# Designing a minibinder against the phosphatase YihX

The target is alpha-D-glucose-1-phosphate phosphatase YihX from Bacillota.

Target sequence: MLDTIFFDLFHTLVTLDGNNSRNEYDVLNISKDEWEKYAEDKELYFLRATGKEKDPRKIIESIIDKMGLEVKDDEIDEILELRKRKFERSLLNIDTAILDVLKDIKKKGIKLCLISNADTIDVMYWKQSPLSNLFDEAIFSYEVGYLKPQAEIYNLALKSMNTIPERSIFVGDGGSDELKGAKELGIKTIFTRYLIEKEEEEYRKIKQFADYYVQDFNEILSAIDIQAAV

Starting binder sequence: MTLEEIVKETLKLVQKLGTSPKAREKIFKEMKKMLEENGIELSDGNIHYALANLMDEDDPEEAIEKVKEILEILIAQ

Structure prediction before any mutation:
């Protein structure tokens, strides 16, 4: 009997960014692409997302250090603040259709758990989100030291929820091979395109690891009913 | 009409009209009508789920079989 649903957070329950009048890269008068070349560096991402660097200011400083730029303390502070506000807005402004579906899932007696690849800044405002009241547990990679699709993060989540793969489902947009990781442990998967469209090539790769597919978020309820009948 | 025939007719509409939001709404209405005319009552959410999965599958034969199974399970609920 299905008793637990694991959810990805970003691009599954939460949109990143809204329209911002000022962005992190504007502080340095550089392009978005130039900023992201360093801000999204794989080594730096790994360090912050596995919690090897948890200090929000040091996360920003490490990006700037890799760029080789001389940056003033007040500029570093502003970049940090802009990044904090971006994620805060994203966590506070949840689509009511998502909230309604999650409430309906809980009415069925099904528990909710997050599994998110996230650094400190990404989720520091999680407890203020309307989502936090609906979730029984949240597993953040920076706190536990493992990233999706590593089996360890899913096994930690299963243990935290006192459940097994056969009684659980993982829902995500398919980033970071998350559906593949869940499926390899015997967890049924739901692929959602509700908040983000994938390029055709990426879409086809993700689809291979989807047991169920939804476009509108409320369709998750139909997928749950099908899984419960098996 | 059998359930399989309803799914096949719906797939023909997908192939004819495409998958834009406007096409999806029109196809949804036709699928719902065919189901109702054949004594099958499903929620709008269940019909949308079935249609999303029909539109998602590249191989027509696999699409028909997958969605037929989906509908059989949902009807038995």
């Amino acid at each position: 009997m299905l008793d637990t649903i694991f959810f990805d957070l970003f691009h599954t329950l939460v949109t990143l960014d809204g329209n911002n009048s000022r962005n992190e890269y504007d502080v340095l008068n550089i392009s978005k692409d130039e900023w992201e070349k360093y801000a999204e560096d794989k080594e730096l991402y790994f360090l912050r997302a596995t919690g090897k660097e948890k200090d929000p200011r040091k996360i920003i400083e490490s990006i700037i250090d890799k760029m080789g730029l001389e940056v003033k303390d007040d500029e570093i502070d502003e970049i940090l603040e802009l990044r904090k506000r971006k994620f805060e807005r994203s966590l506070l402004n949840i689509d009511t259709a998502i909230l309604d579906v999650l409430k309906d899932i809980k009415k069925k007696g099904i528990k909710l758990c997050l599994i998110s690849n996230a650094d400190t800044i990404d989720v520091m405002y999680w407890k203020q989100s309307p989502l936090s009241n609906l979730f029984d547990e949240a597993i953040f990679s920076y706190e536990v030291g493992y990233l999706k699709p590593q089996a360890e993060i899913y096994n930690l989540a299963l243990k935290s929820m006192n459940t097994i793969p056969e009684r659980s489902i993982f829902v995500g947009d398919g980033g970071s091979d998350e559906l593949k990781g869940a499926k390899e442990l015997g967890i049924k998967t739901i692929f959602t395109r509700y908040l983000i469209e994938k390029e055709e090539e990426e879409y086809r790769k993700i689809k291979q690891f989807a047991d169920y597919y939804v476009q509108d978020f409320n369709e998750i309820l139909s997928a749950i009913d099908i899984q419960a009948a098996v | 009409m059998t359930l399989e025939e309803i799914v096949k007719e719906t797939l023909k509409l997908v192939q004819k009209l495409g998958t834009s939001p406007k096409a999806r709404e029109k196809i949804f209405k036709e699928m719902k009508k065919m189901l109702e005319e054949n004594g099958i009552e499903l929620s709008d959410g269940n019909i949308h789920y079935a249609l999303a999965n029909l539109m998602d599958e590249d191989d027509p034969e696999e699409a028909i079989e997958k969605v037929k199974e989906i509908l059989e399970i949902l009807i038995a609920q």

Nothing here is measured; all structures and outcomes are computed predictions.

## G45V

Q: Gly45, in the binder's third helix, only grazes target Glu219 and Ser222. Would the G45V design bind better or worse than the start?

A: It is predicted to bind far better, and G45V is carried forward. Val45 rests against target Asn218. A side chain here probably adds contact surface, and replacing flexible glycine may steady the helix.

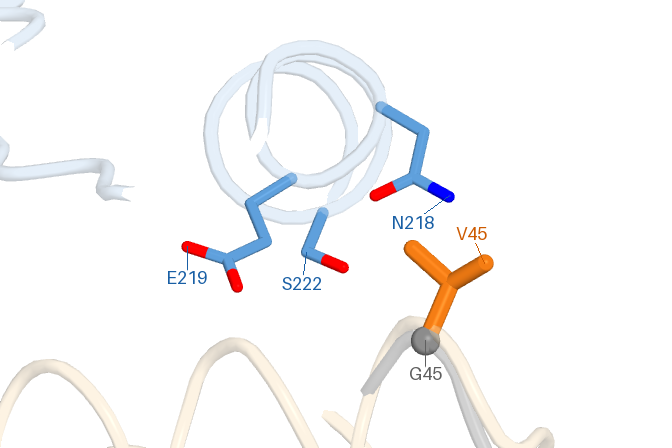
G45V near target Asn218, Glu219 and Ser222, with the old residue gray, the new one orange and the target's residues blue. Dashes in these pictures mark polar contacts in a single prediction; the discussion ignores those that don't recur across predictions.

## Y49F

Q: Binder Tyr49, also in helix 3, lies across target Val214, Glu219, Ser222, Ala223 and Ile226. How does Y49F alter recognition?

A: Predicted recognition is about the same, so tyrosine stays. Phe49 covers a similar patch, trading target Ile226 for Tyr212, which suggests that the hydroxyl is dispensable.

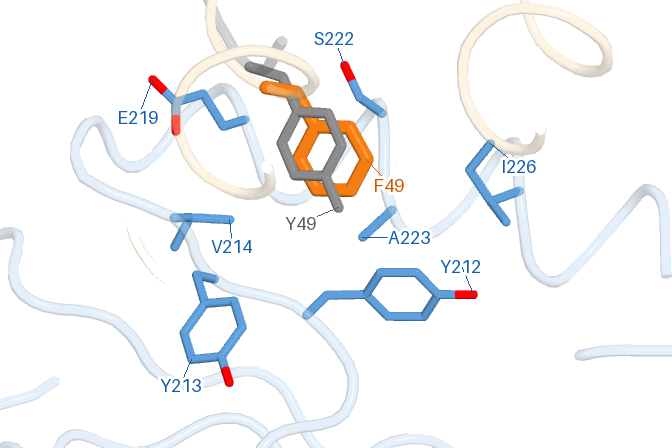
Y49F among target Tyr212, Val214, Ala223 and Ile226.

## Y49K and A52Y

Q: Binder Tyr49 covers that largely nonpolar patch, while Ala52, a turn away, brushes target Tyr213, Gln215 and Glu219. Do Y49K and A52Y compromise binding?

A: Yes, predicted binding is worse, and both are dropped. The binder docks differently: Lys49 forms a salt bridge with target Glu143, while Tyr52 meets target Val144 and Gly145 and hydrogen-bonds to the Thr50 backbone. Charge at 49, bulk at 52 or both may disfavor the original site.

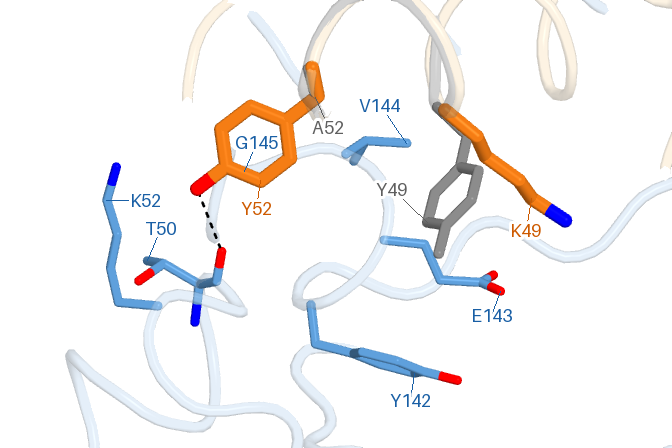
Y49K and A52Y near target Thr50, Glu143 and Val144, with the old binder laid onto the new pose.

## R24Q and H48K

Q: Binder Arg24, in helix 2, scarcely reaches target Gln215, and binder His48, in helix 3, leans on target Glu219. Do R24Q and H48K gain affinity?

A: No, they reduce predicted affinity, and neither is kept. Gln24 hydrogen-bonds to target Gln215, but Lys48 only skims target Asp216 and Glu219. Lost histidine packing may outweigh the new bond, though neither edit is isolated.

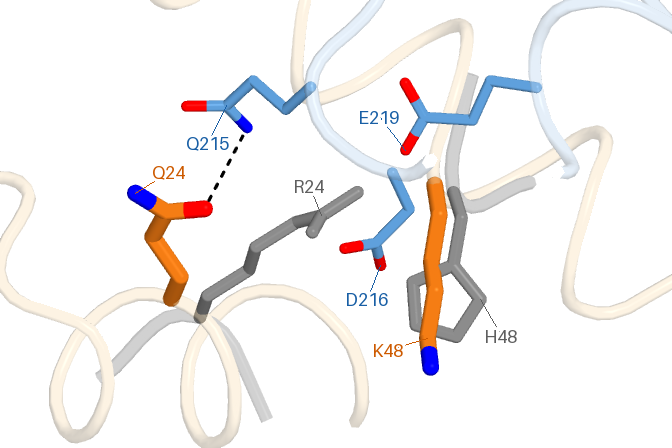
R24Q and H48K beside target Gln215, Asp216 and Glu219.

## D56M

Q: Binder Asp56, in helix 3, forms a salt bridge and a backbone hydrogen bond with target Lys207, hydrogen-bonds to Tyr203 and touches Tyr213. Would the D56M design bind better or worse than the best design so far?

A: It is predicted to bind worse, so aspartate stays. Met56 keeps the backbone bond and contacts target Phe191, Arg193, Lys207 and Tyr213. In this design, that packing apparently fails to repay the lost polar bonds.

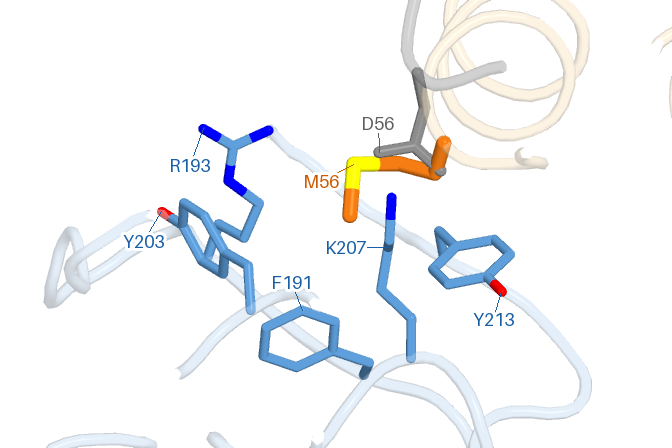
D56M amid target Phe191, Arg193, Tyr203, Lys207 and Tyr213.

## A52S and D56M

Q: Binder Ala52 lightly touches target Tyr213, Gln215 and Glu219, and binder Asp56 bonds to target Tyr203 and Lys207. How do A52S and D56M alter recognition?

A: Predicted recognition improves, and both are carried forward. Ser52 contacts target Val214 and hydrogen-bonds to Glu219, while Met56 sits as in the previous design. Since D56M alone is worse, serine makes the difference, probably by giving the glutamate a compact hydrogen-bond partner.

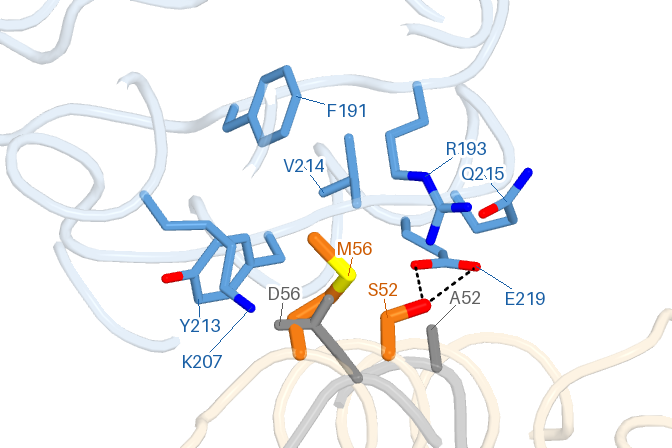
A52S and D56M facing target Phe191, Lys207, Val214 and Glu219.

## L74T

Q: Binder Leu74, in helix 4, rests on target Ile226. Does L74T compromise binding?

A: No, predicted binding roughly matches the best design so far, and leucine stays. The shorter Thr74 hardly reaches target Ile226, so this contact seems to contribute little.

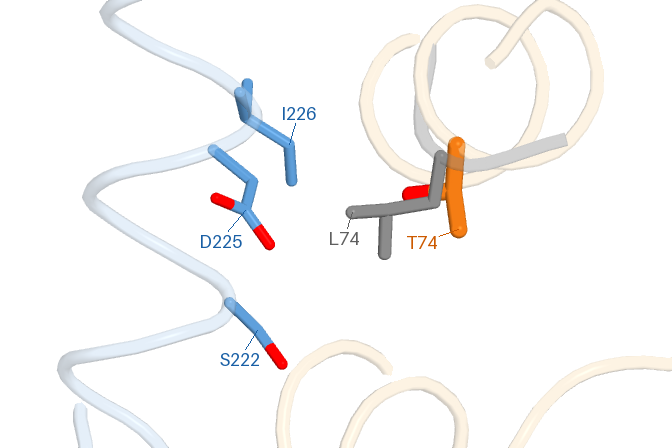
L74T near target Ser222, Asp225 and Ile226.

## Y49F alongside Ser52 and Met56

Q: Binder Tyr49 now touches target Tyr212, Val214, Glu219, Ser222 and Ala223. Is Y49F a gain-of-affinity edit in this setting?

A: Yes, predicted affinity improves, and Y49F is carried forward. Phe49 touches the same residues, so the contacts do not explain the gain. The same edit is neutral before A52S and D56M, so its value appears to depend on its neighbors.

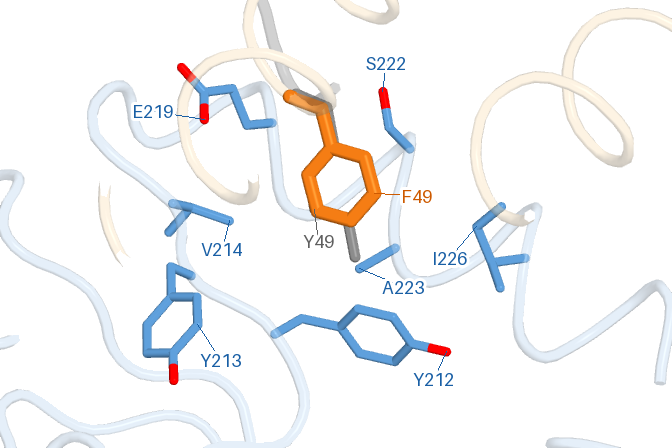
Y49F against target Tyr212, Val214, Glu219, Ser222 and Ala223.

## N53K

Q: Binder Asn53, in helix 3, lies against target Tyr213 and hydrogen-bonds to its backbone. Would the N53K design bind better or worse?

A: It is predicted to bind worse and is set aside. Lys53 still touches target Tyr213 but bonds to the Asp211 backbone instead, and binder Lys66 loses its contacts with target Asp211 and Tyr212. The new lysine may displace its like-charged neighbor.

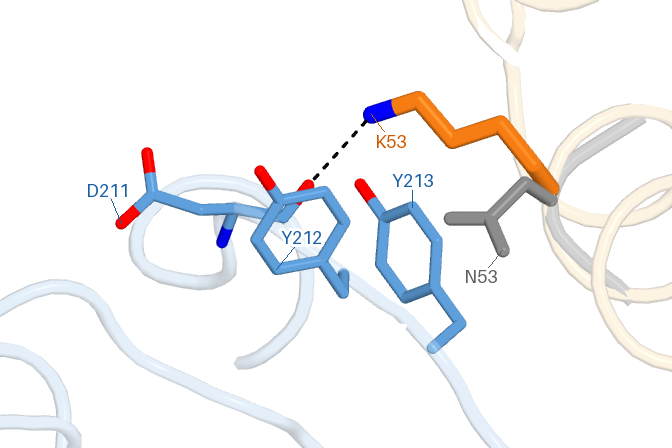
N53K beside target Asp211, Tyr212 and Tyr213.

## F49Q

Q: Binder Phe49 spans strand and helix residues of the target, including Tyr212, Val214 and Ala223. How does F49Q alter recognition?

A: Predicted recognition worsens greatly, so phenylalanine stays. Gln49 hydrogen-bonds to the backbone of target Tyr213 but packs only against Ser222, and binder Lys66 and Ile70 lose their packing with target Tyr212. A polar bond seems a poor substitute for the ring's broad nonpolar face.

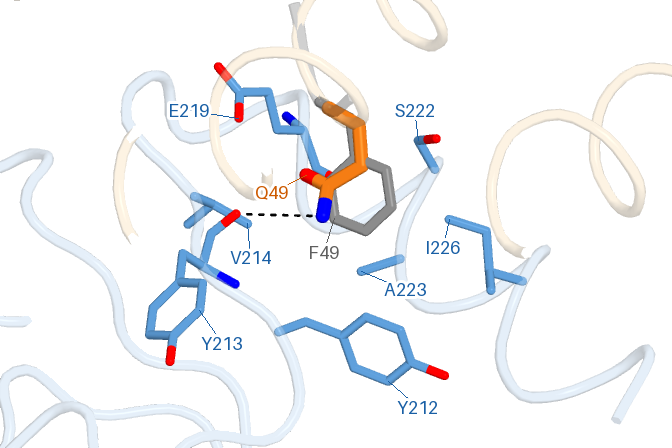
F49Q near target Tyr212, Tyr213, Val214 and Ser222.

## N53Q and I73K

Q: Binder Asn53 bonds to the backbone of target Tyr213, and binder Ile73, in helix 4, touches target Ile226. Do N53Q and I73K compromise binding?

A: No, predicted binding is about equal, and neither is adopted. Gln53 keeps the backbone bond and touches target Tyr212, while Lys73 still meets target Ile226. The longer amide and lysine's hydrocarbon stem probably do the same jobs as before.

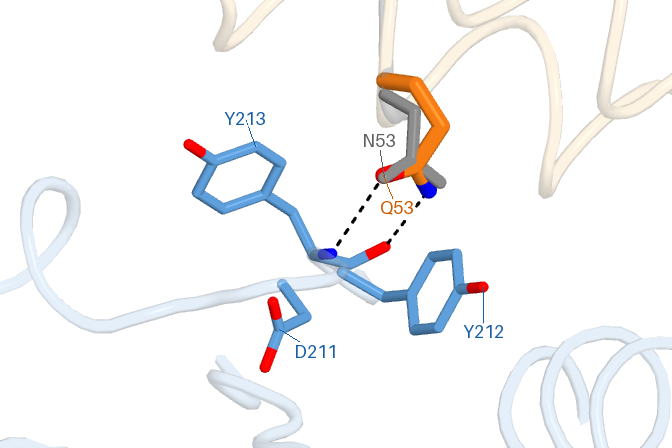
N53Q alongside target Asp211, Tyr212 and Tyr213.

## R24E and F49V

Q: Binder Arg24 now touches target Gln215 and forms a salt bridge with Glu219, while binder Phe49 covers the patch around target Val214. Do R24E and F49V gain affinity?

A: No, predicted affinity falls sharply, and both are dropped. Glu24 loses the salt bridge and only grazes target Gln215, while Val49 reaches just target Glu219 and Ser222. Charge repulsion and an underfilled patch could each contribute.

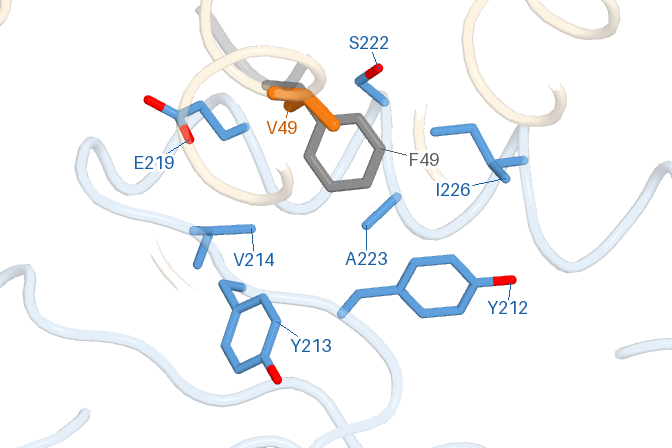
F49V facing target Tyr212, Val214, Glu219 and Ser222.

## I27T and I73K

Q: Binder Ile27, in helix 2, has no lasting contact with the target, while binder Ile73 leans on target Ile226. Would a design with I27T and I73K bind better or worse?

A: Neither; predicted binding is about the same, and both isoleucines stay. Thr27 remains out of steady contact and Lys73 again meets target Ile226, suggesting that both positions are tolerant.

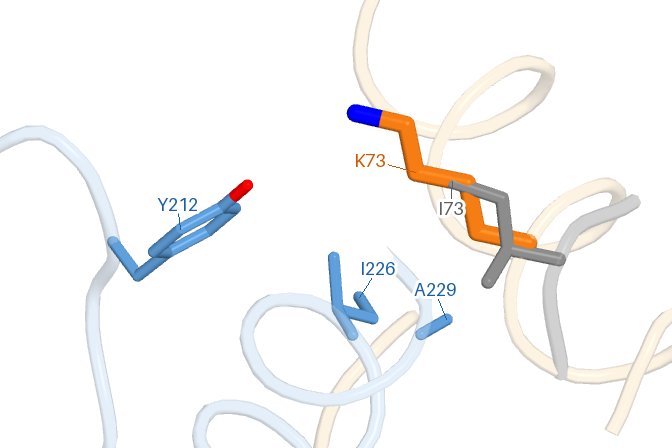
I73K near target Tyr212, Ile226 and Ala229.

## N53Y and M56D

Q: Binder Asn53 bonds to the backbone of target Tyr213, and binder Met56 nestles among target Phe191, Arg193, Lys207 and Tyr213. How do N53Y and M56D alter recognition?

A: Predicted recognition becomes far worse, and neither is kept. Tyr53 retains the backbone bond, while Asp56 leaves target Phe191, forms a salt bridge with Arg193 and hydrogen-bonds to Tyr203. Binder Arg24 and Ser52 lose their bonds to target Glu219, which may explain the drop, though it cannot be assigned to either edit.

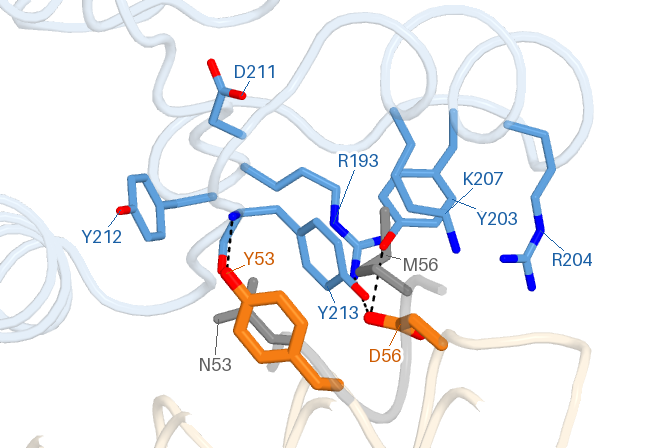
N53Y and M56D among target Arg193, Tyr203, Lys207 and Tyr213.

## V45K

Q: Binder Val45 sits against target Asn218. Does V45K compromise binding?

A: No, predicted binding roughly matches the best design so far, and valine stays. Lys45 touches target Asn218 and Leu221 and hydrogen-bonds to Ser222. Having a side chain here appears to matter more than which of these two it is.

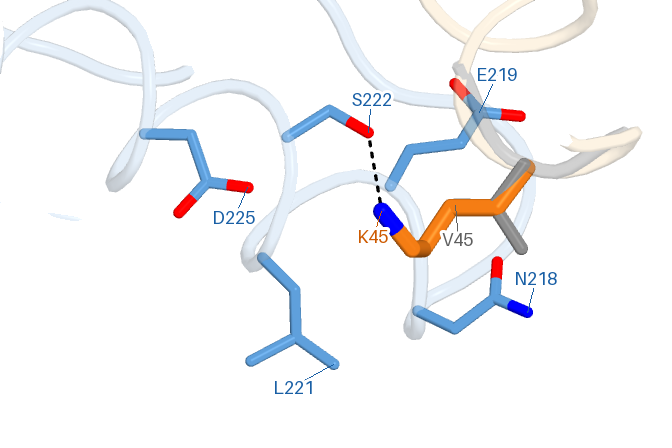
V45K beside target Asn218, Leu221 and Ser222.

## F49I

Q: Binder Phe49 contacts target Tyr212, Val214, Glu219, Ser222 and Ala223. Is F49I a gain-of-affinity edit?

A: No, it reduces predicted affinity and is dropped. Ile49 keeps most of the patch and adds target Ile226, but it no longer packs against target Tyr212, and neither do binder Lys66 and Ile70. The ring's shape and reach seem to matter beyond hydrophobicity.

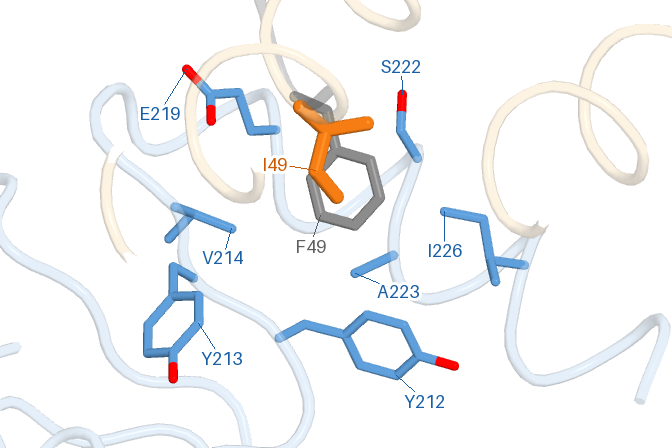
F49I near target Tyr212, Val214, Ala223 and Ile226.

## The best design overall

The best design carries G45V, Y49F, A52S and D56M. It is predicted to bind far better than the start, with a confidently modelled interface.

Final sequence: MTLEEIVKETLKLVQKLGTSPKAREKIFKEMKKMLEENGIELSDVNIHFALSNLMMEDDPEEAIEKVKEILEILIAQ

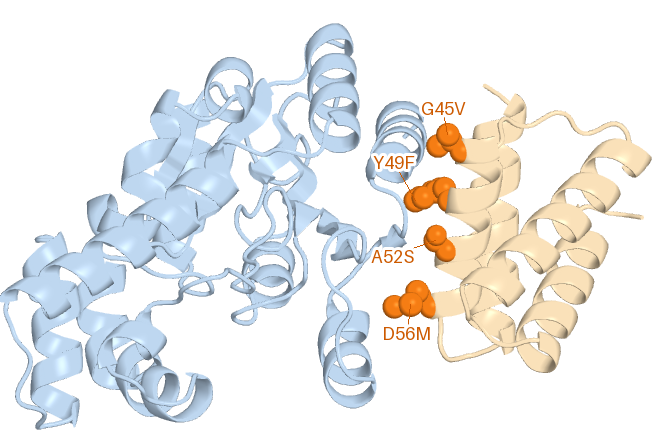
The final complex, with the target pale blue, the binder pale orange and the side chains that differ from the start as orange spheres.

## What this target wants from a binder

The predictions favor an interface carried by binder helix 3. Position 49 does best with an aromatic ring, preferably phenylalanine, over target Tyr212, Val214 and Ala223. Position 45 benefits from a side chain that reaches target Asn218, as valine and lysine do.

A serine at binder position 52 suits target Glu219, and an amide at 53 suits the backbone of target Tyr213. Binder Met56 lies against target Phe191, but is favored only together with Ser52. Binder positions 27, 73 and 74 tolerate the edits tried.

The predictions disfavor glycine at 45, nonaromatic residues at 49 and lysine at 53. Designs that lose the packing against target Tyr212 from both binder positions 49 and 70, or the polar bonds to target Glu219, also fare poorly.